# Mutating a nanobody against an LprI domain protein

A lone histidine sits on a β-strand of the binding site, which also takes in helices and loops. The target is a bacterial lysozyme inhibitor LprI N-terminal domain-containing protein, possibly a single domain of it. All structures and binding effects here come from computation rather than experiment.

Target: MFTPKRFALLALLGLPLATLQAAEPSFSCTKVEAGSIEALICQAPALAELDQKMSDIYQQASAKAANQHPPVLKAEQRGWIKGRNDCWKAADREQCVAESYRLRIAELQARYALLKGTGSVHFQCDGLPAKEVIVTYYPTEPGTLLAELADSVSLMYQQPAASGSKYQGRNESFWEHQGEATVVWGYGSPEMKCQAK

Starting nanobody: EVQLVESGGGLVQTGDSLRLSCAASGSTFKFYMMAWFRQAPGKQRELVARVYDNGLISYADFAKVRFTISRDTAKQTVYLQMSSLRPEDTAVYYCAVRQGIFLYWGQGTQVTVSS

Predicted starting complex, target first:
């Protein structure tokens, strides 16, 4: 005479498959060429997150650029994408792509003032009242500043320095320590010695 | 988008005063620089005055004595008080603001000073 014992069904509390939204880039990954930089971005979550941030930052810059003349943002972004894709030549492709994103994001944030900058700091150079460099710092990553001298403006990126704060632009440099700055403005130009006003 | 609306221009006589006004919009952050430029017929556009977000002001030499720039940062509005106007001050006056690397321009307001 058999007595049926109840089988205790062990309920596996299956966590719902949380759709952990893996970071997806702003472009479709279904048609990317194998071995391409786009394929690398699709395969690396950290790069896909940077691409999403770039898309957001580009949209913010686009909103500010709507009445800009000439309209340069779209063409510059296409040129930047081509430059990013040259990372296939790099020894560490993932690092090259990540750095390309970080620098461009910082560039757009400073150029279009998408972050709150510091107030303007005025530097008088070489003891001449008319020789003035005006600087606004942005809390970008890497740090940036915009420097103005006469009718020219330079975007500069923070560099490693043993002391003070050093920034480098295309042909300009700014090295500040305790309210004093050494400024080079243009390729091969002599140093200017500047004091914060 | 960044937009600038100038007002306060008009026809006046030598010795009169005018106050120009420019309201700027299209940024969640305060503009780092606001300025007035002018362009007389057949001449290049020239700076009249500018004011920075830290309150520092610079004037063109011709403007130092007779013109005063000011800003209302809360309203994002810049003013140019012009006194003792002369026929040589006849020009289109343009408002400008700097945000990031870009300089944004208004459409201009005409000031005409008759003798």
């Amino acid at each position: 005479m058999f007595t049926p014992k109840r089988f205790a069904l062990l309920a596996l509390l299956g966590l719902p498959l949380a759709t952990l939204q893996a970071a997806e880039p702003s472009f479709s990954c279904t048609k990317v060429e194998a071995g391409s930089i786009e394929a690398l971005i699709c395969q690396a979550p950290a790069l896909a997150e940077l691409d999403q941030k770039m898309s957001d930052i580009y949209q913010q810059a686009s909103a500010k650029a709507a009445n800009q003349h000439p309209p340069v943002l779209k063409a510059e972004q296409r040129g930047w994408i081509k430059g990013r894709n040259d990372c296939w030549k790099a020894a560490d492709r993932e690092q090259c792509v990540a750095e390309s994103y970080r620098l461009r994001i910082a560039e757009l944030q400073a150029r279009y003032a998408l972050l709150k900058g510091t107030g303007s700091v005025h530097f008088q150079c070489d003891g001449l009242p008319a020789k003035e460099v005006i600087v606004t710092y942005y809390p970008t990553e890497p740090g940036t500043l915009l420097a103005e001298l006469a009718d020219s403006v330079s975007l500069m990126y923070q560099q490693p320095a043993a002391s003070g704060s050093k920034y480098q632009g295309r042909n300009e440099s700014f090295w500040e320590h305790q309210g004093e700055a050494t400024v080079v403005w243009g390729y091969g130009s002599p140093e200017m010695k500047c004091q914060a006003k | 988008e960044v937009q600038l609306v100038e007002s306060g221009g008009g026809l006046v006589q030598t010795g009169d005063s005018l106050r120009l006004s420019c309201a700027a919009s299209g940024s969640t952050f305060k503009f780092y620089m606001m300025a007035w430029f002018r362009q007389a017929p057949g001449k290049q556009r020239e700076l009249v005055a500018r004011v920075y977000d830290n309150g520092l002001i610079s004037y063109a030499d011709f403007a130092k004595v007779r013109f005063t720039i000011s800003r209302d940062t809360a309203k994002q509005t810049v003013y140019l008080q012009m006194s003792s106007l002369r026929p040589e001050d006849t020009a289109v006056y343009y408002c400008a603001v700097r945000q990031g690397i870009f300089l944004y321009w208004g459409q201009g307001t005409q000031v005409t000073v008759s003798s």

Numbering is sequential along each chain, not by antibody convention. Each round mutates the best nanobody so far, the template, and is compared with it.

## G26R+Y104S

G26 in CDR1 grazes target K64, and Y104 in CDR3 grazes K64 and N67. The pair is predicted to be strongly deleterious. No reliable pose emerges, and such light contacts do not explain why.

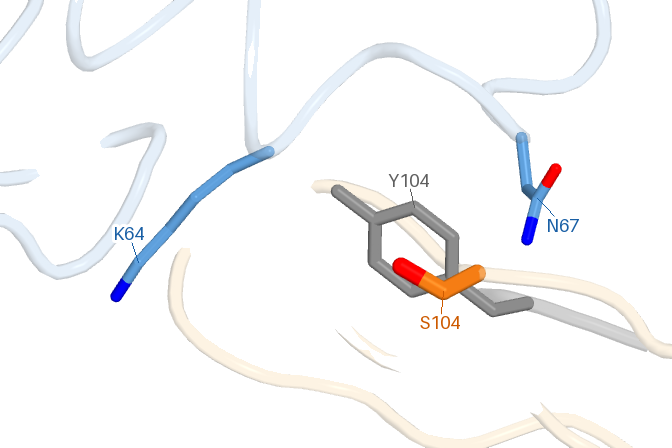
Y104S beside K64 and N67, with the old side chain gray, the new orange and target residues blue. The close-ups each come from a single predicted structure, whose polar contacts are dashed; the text follows the consensus of the predictions, so the two can differ.

## Y52G+G100I

Y52 in CDR2 rests on target H122 and I134, while G100 in CDR3 skims A110, R111, A113, Y138 and L146. A large predicted loss follows, with placement uncertain. Glycine removes a packing ring, and isoleucine may crowd a tight turn.

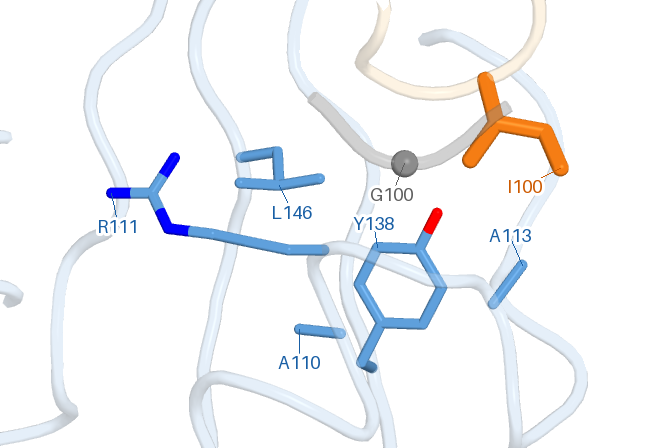
G100I with target A110, R111, A113, Y138 and L146.

## F29V+I101V

F29 in CDR1 lies against target L115 and K116. I101 in CDR3 contacts R111, L146 and V153 and forms a backbone-to-backbone hydrogen bond with R111. The mutations are predicted to be deleterious. The pose becomes doubtful, perhaps because valine cannot cover the loop as F29 does.

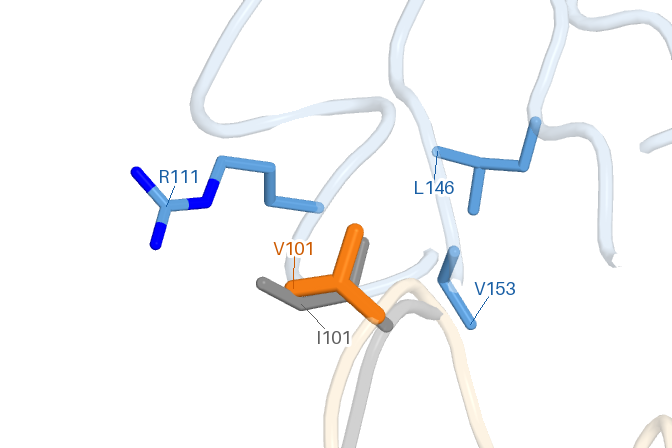
I101V with target R111, L146 and V153.

## Q99Y+F102V

In CDR3, Q99 meets target A113, and F102 leans on Q68, R111 and Y112. The predicted loss is large. No dependable complex forms; valine may offer too little surface, or tyrosine too much bulk.

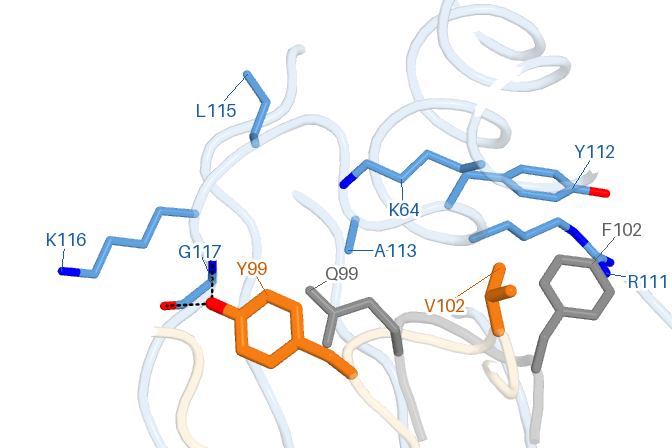
Q99Y+F102V near target R111, Y112 and A113.

## F29H+R98Y

F29 covers target L115 and K116, and R98 in CDR3 forms a salt bridge with E148. This combination is predicted to be strongly deleterious. Docking is unresolved, plausibly because histidine is more polar than phenylalanine and tyrosine lacks arginine's charge.

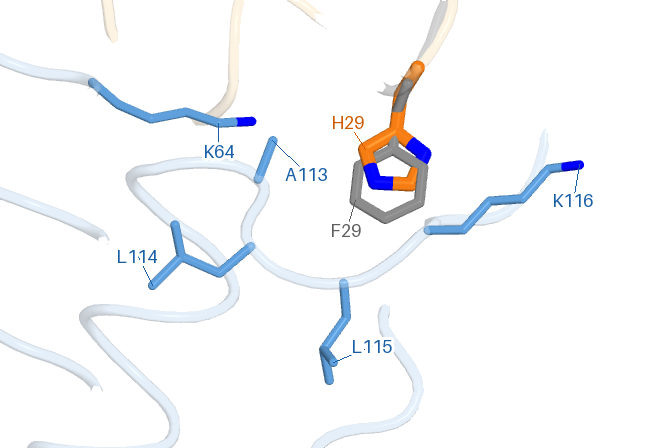
F29H near target L115 and K116.

## F29L+R98I

Aliphatic residues replace the ring against target L115 and K116 and the charge paired with E148. The result is a large predicted loss, without a trustworthy pose. Leucine stays hydrophobic, but isoleucine cannot form the salt bridge; either change could be responsible.

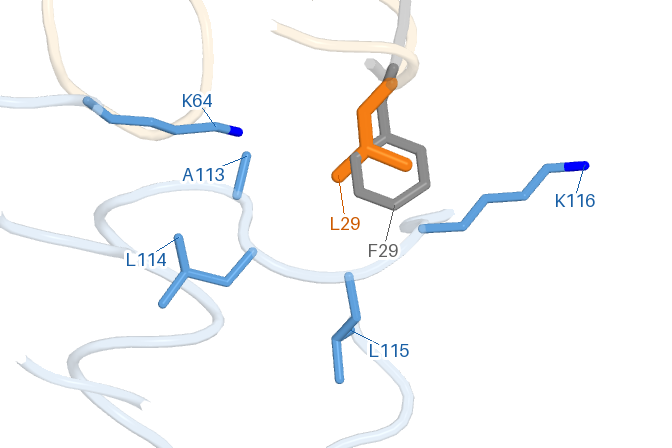
F29L near target L115 and K116.

## Y32H+R98H

Histidines replace CDR1's Y32, which contacts target T136, and R98, the partner of E148. They are predicted to be deleterious, and the binding mode is uncertain. Short and mostly uncharged, histidine is probably a poor substitute for arginine.

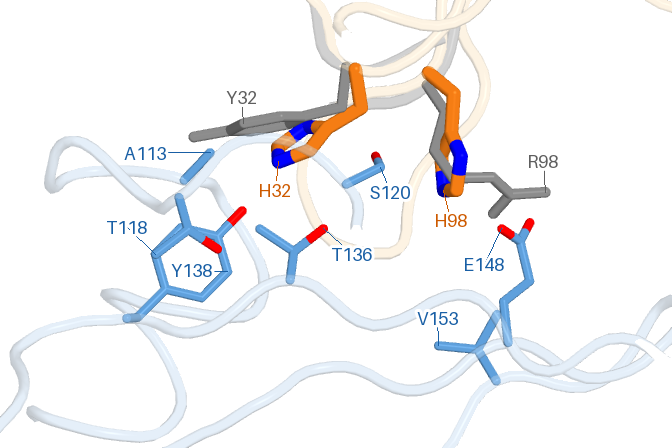
Y32H+R98H near target T136, Y138 and E148.

## G26D+F102V

G26 lies at the edge of target K64, and F102 sits against Q68, R111 and Y112. A large loss is predicted, with no settled pose. Both F102V designs fare badly, which suggests that the ring matters, although neither isolates it.

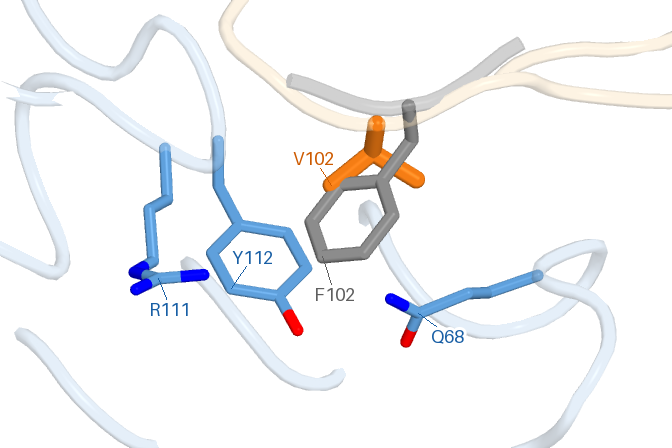
F102V with target Q68, R111 and Y112.

## G26S+F29H

Both mutations fall in CDR1, where G26 brushes target K64 and F29 meets L115 and K116. They are predicted to be strongly deleterious. The nanobody cannot be placed reliably, possibly because the loop needs glycine's flexibility or phenylalanine's nonpolar face. The starting design remains the template.

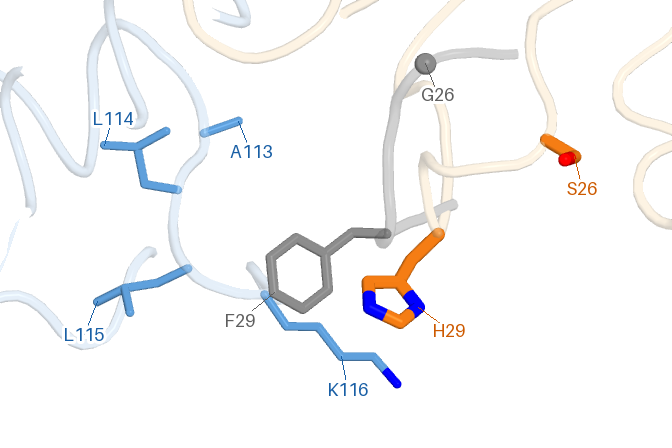
G26S+F29H near target L115 and K116.

## Y32I+L56Y

Y32 contacts target T136, and L56 in CDR2 rests on H122. The pair is predicted to be beneficial and becomes the template. I32 only skims S120, T136 and Y138, while Y56 keeps the H122 contact. A broader ring against the histidine, or less bulk at 32, may account for the gain.

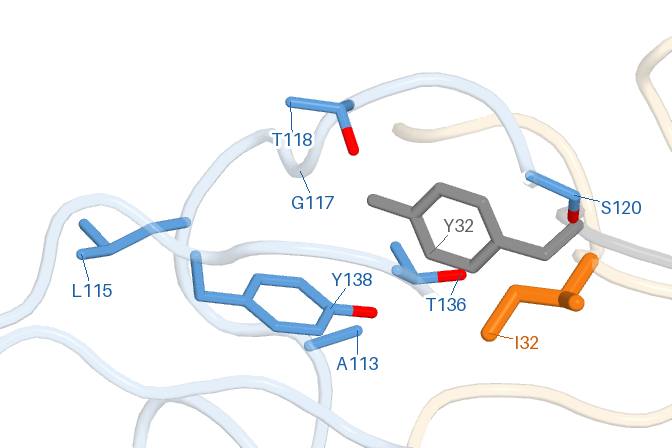
Y32I with target S120, T136 and Y138.

## D53N+Y104F

D53 in CDR2 hydrogen-bonds to the backbone and side chain of target S120; Y104 now grazes K64 and Y112. These conservative mutations bring a large predicted loss and an indeterminate pose. Asparagine may accept the S120 bonds less well, though the missing tyrosine hydroxyl could also contribute.

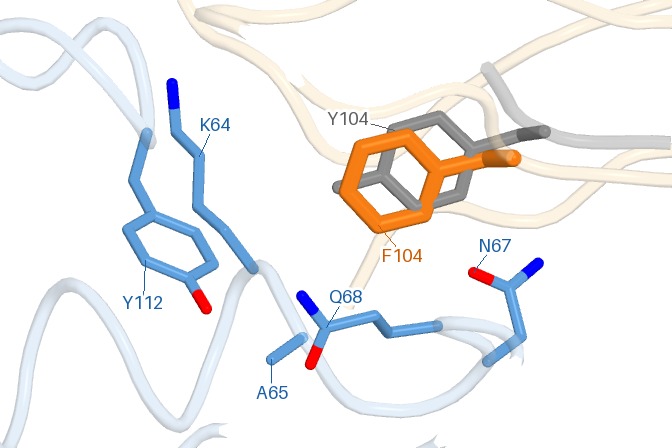
Y104F near target K64, N67 and Y112.

## N54S+S58Y

In CDR2, N54 hydrogen-bonds to target H122 and the S120 backbone, while S58 has no persistent partner. The outcome is a predicted gain, and both mutations enter the template. S54 retains only the H122 bond, and Y58 makes no lasting contact in this model, so the contacts leave the gain unexplained.

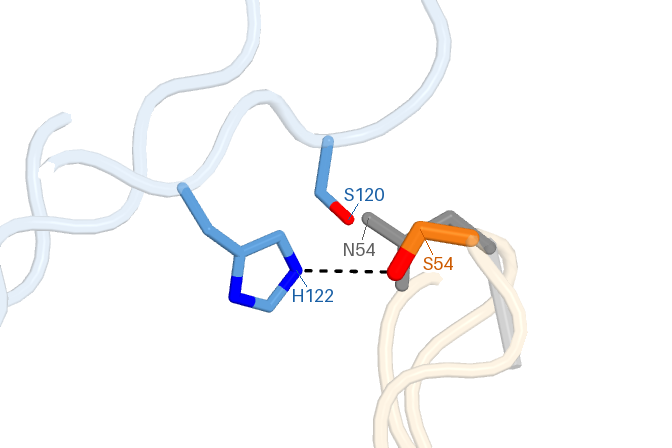
N54S with target S120 and H122.

## Y56I+F102Y

Y56 now spans target H122, E132 and K197, and F102 contacts Q68, R111 and Y112. The pair is predicted to be neutral, so the template stands. I56 reaches only H122. Y102 loses Q68 but stays against R111 and Y112, adding a hydrogen bond to R111. Both changes may be tolerated, or they may cancel.

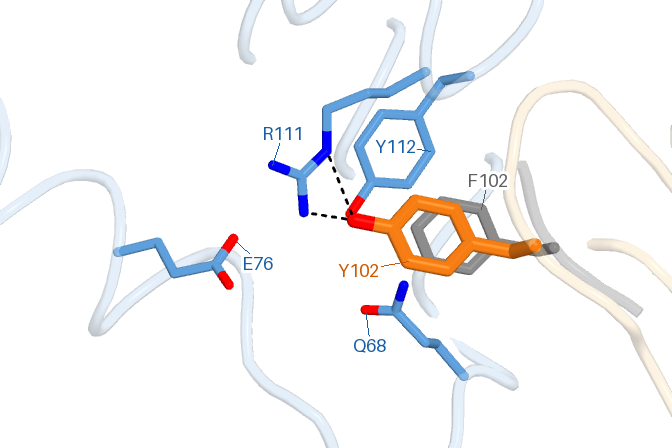
F102Y with target Q68, R111 and Y112.

## Y52Q+R98M

Y52 lies on target H122 and I134 and hydrogen-bonds to E148, which also pairs with R98. The mutations are predicted to be strongly deleterious. No credible pose remains, probably because both partners of E148 change and a packing ring disappears.

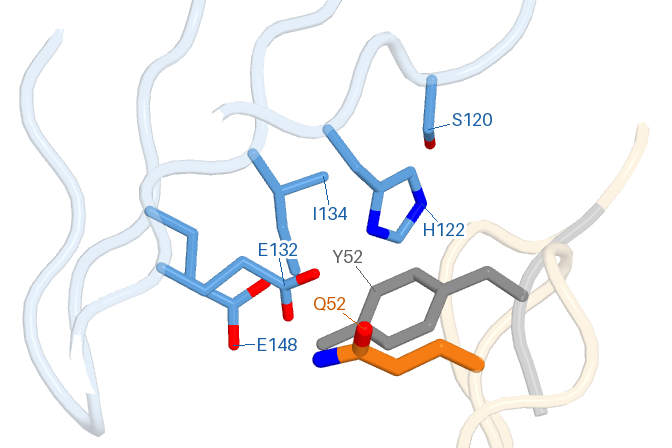
Y52Q near target H122, I134 and E148.

## Q99L+I101A

Q99 touches target A113, while I101 contacts R111, L146 and V153 and bonds to the R111 backbone. A predicted gain makes this the template. L99 stays on A113, and A101 gives up only V153. Binder F29 now reaches A113, and I32 settles against T136. Leucine may suit the nonpolar A113 better, and alanine may let the loops seat more closely.

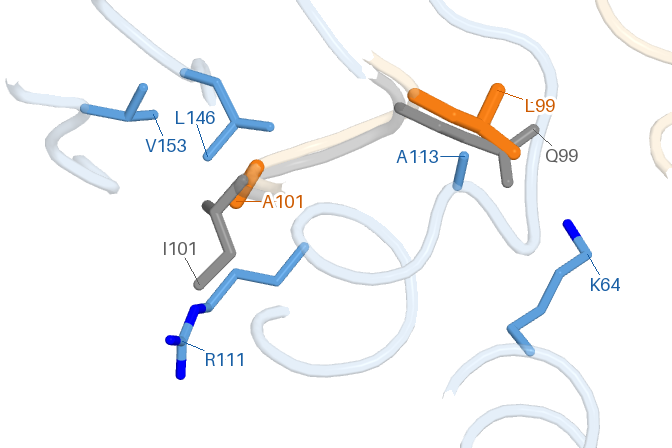
Q99L+I101A with target R111, A113, L146 and V153.

## S54D+Y58S

S54 hydrogen-bonds to target H122, and in this template Y58 both contacts and hydrogen-bonds to H122 and E132. The pair is predicted to be deleterious. D54 keeps its bond, but S58 loses steady contact, and binder Y56 trades K197 for E132. Removing Y58 is the likelier cause, though the added charge may contribute.

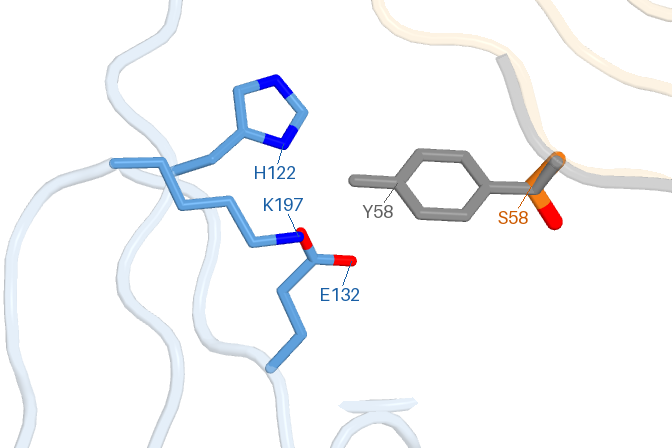
Y58S with target H122, E132 and K197.

## S27A+I32V

In CDR1, S27 brushes target K64 and I32 rests on T136. The predicted effect is neutral, and the template is retained. A27 still brushes K64, while V32 only skims S120, T136 and Y138. Binder F29 loses A113, but Y104 gains a hydrogen bond to the K64 backbone, perhaps compensating.

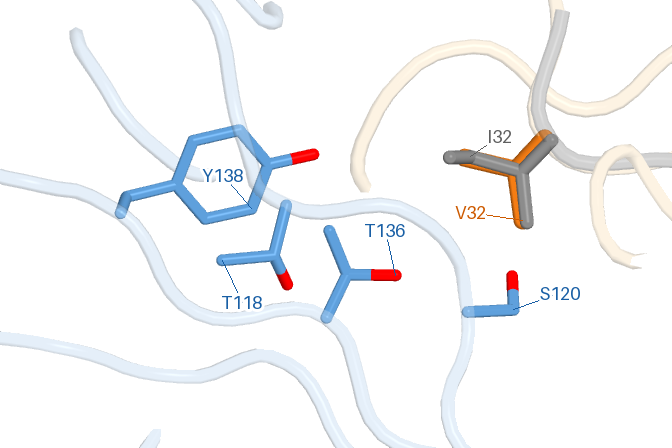
I32V with target S120, T136 and Y138.

## S54L+F102A

S54 bonds to target H122, and F102 lies against R111 and Y112. The predicted loss is large. L54 merely grazes G119 and S120, and A102 touches only Q68. Binder Y104 gains contacts with K64 and N67, including a hydrogen bond to the K64 backbone, but these apparently cannot replace the lost bond and aromatic packing.

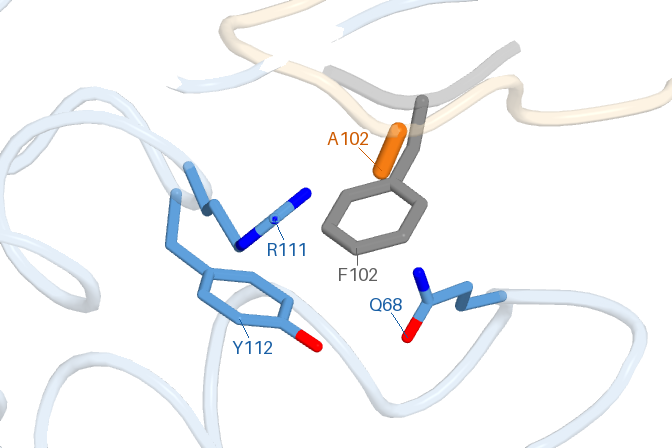
F102A with target Q68, R111 and Y112.

## What the predictions favor

The best design carries Y32I+N54S+L56Y+S58Y+Q99L+I101A. It shows a large predicted gain over the start, with a confidently modelled interface.

Final nanobody: EVQLVESGGGLVQTGDSLRLSCAASGSTFKFIMMAWFRQAPGKQRELVARVYDSGYIYYADFAKVRFTISRDTAKQTVYLQMSSLRPEDTAVYYCAVRLGAFLYWGQGTQVTVSS

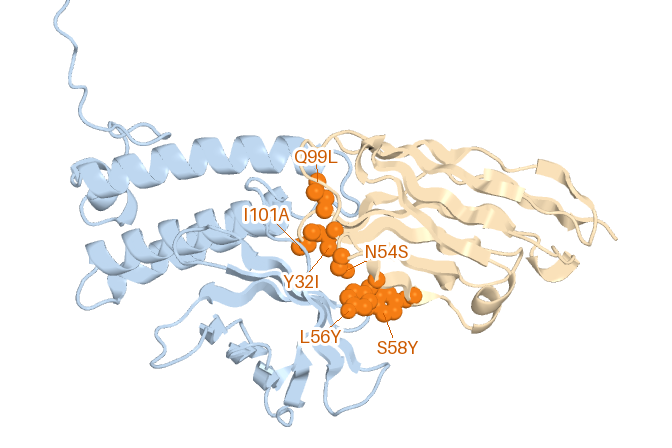
The final complex, with the target pale blue, the nanobody pale orange and mutated side chains as orange spheres.

Because mutations come in pairs, preferences at single positions are inferences. Around target H122, the predictions favor tyrosines at binder positions 52 and 58, a small hydrogen-bonding residue at 54, and tyrosine or perhaps isoleucine at 56. Binder D53 holds target S120, while R98 and Y52 engage E148.

The remaining interface is largely nonpolar. It favors binder F29 against target A113, L115 and K116, leucine at 99 against A113, and phenylalanine or tyrosine at 102 against R111 and Y112. Isoleucine or valine suits position 32, and alanine suffices at 101, where the backbone bonds to target R111.

The predictions argue against removing the charge at binder 53 or 98, replacing F29 or Y52, or shrinking 58 or 102. Changes to binder G26, G100 and Y104 appear only in predicted losses, so these are best left alone despite their light contacts.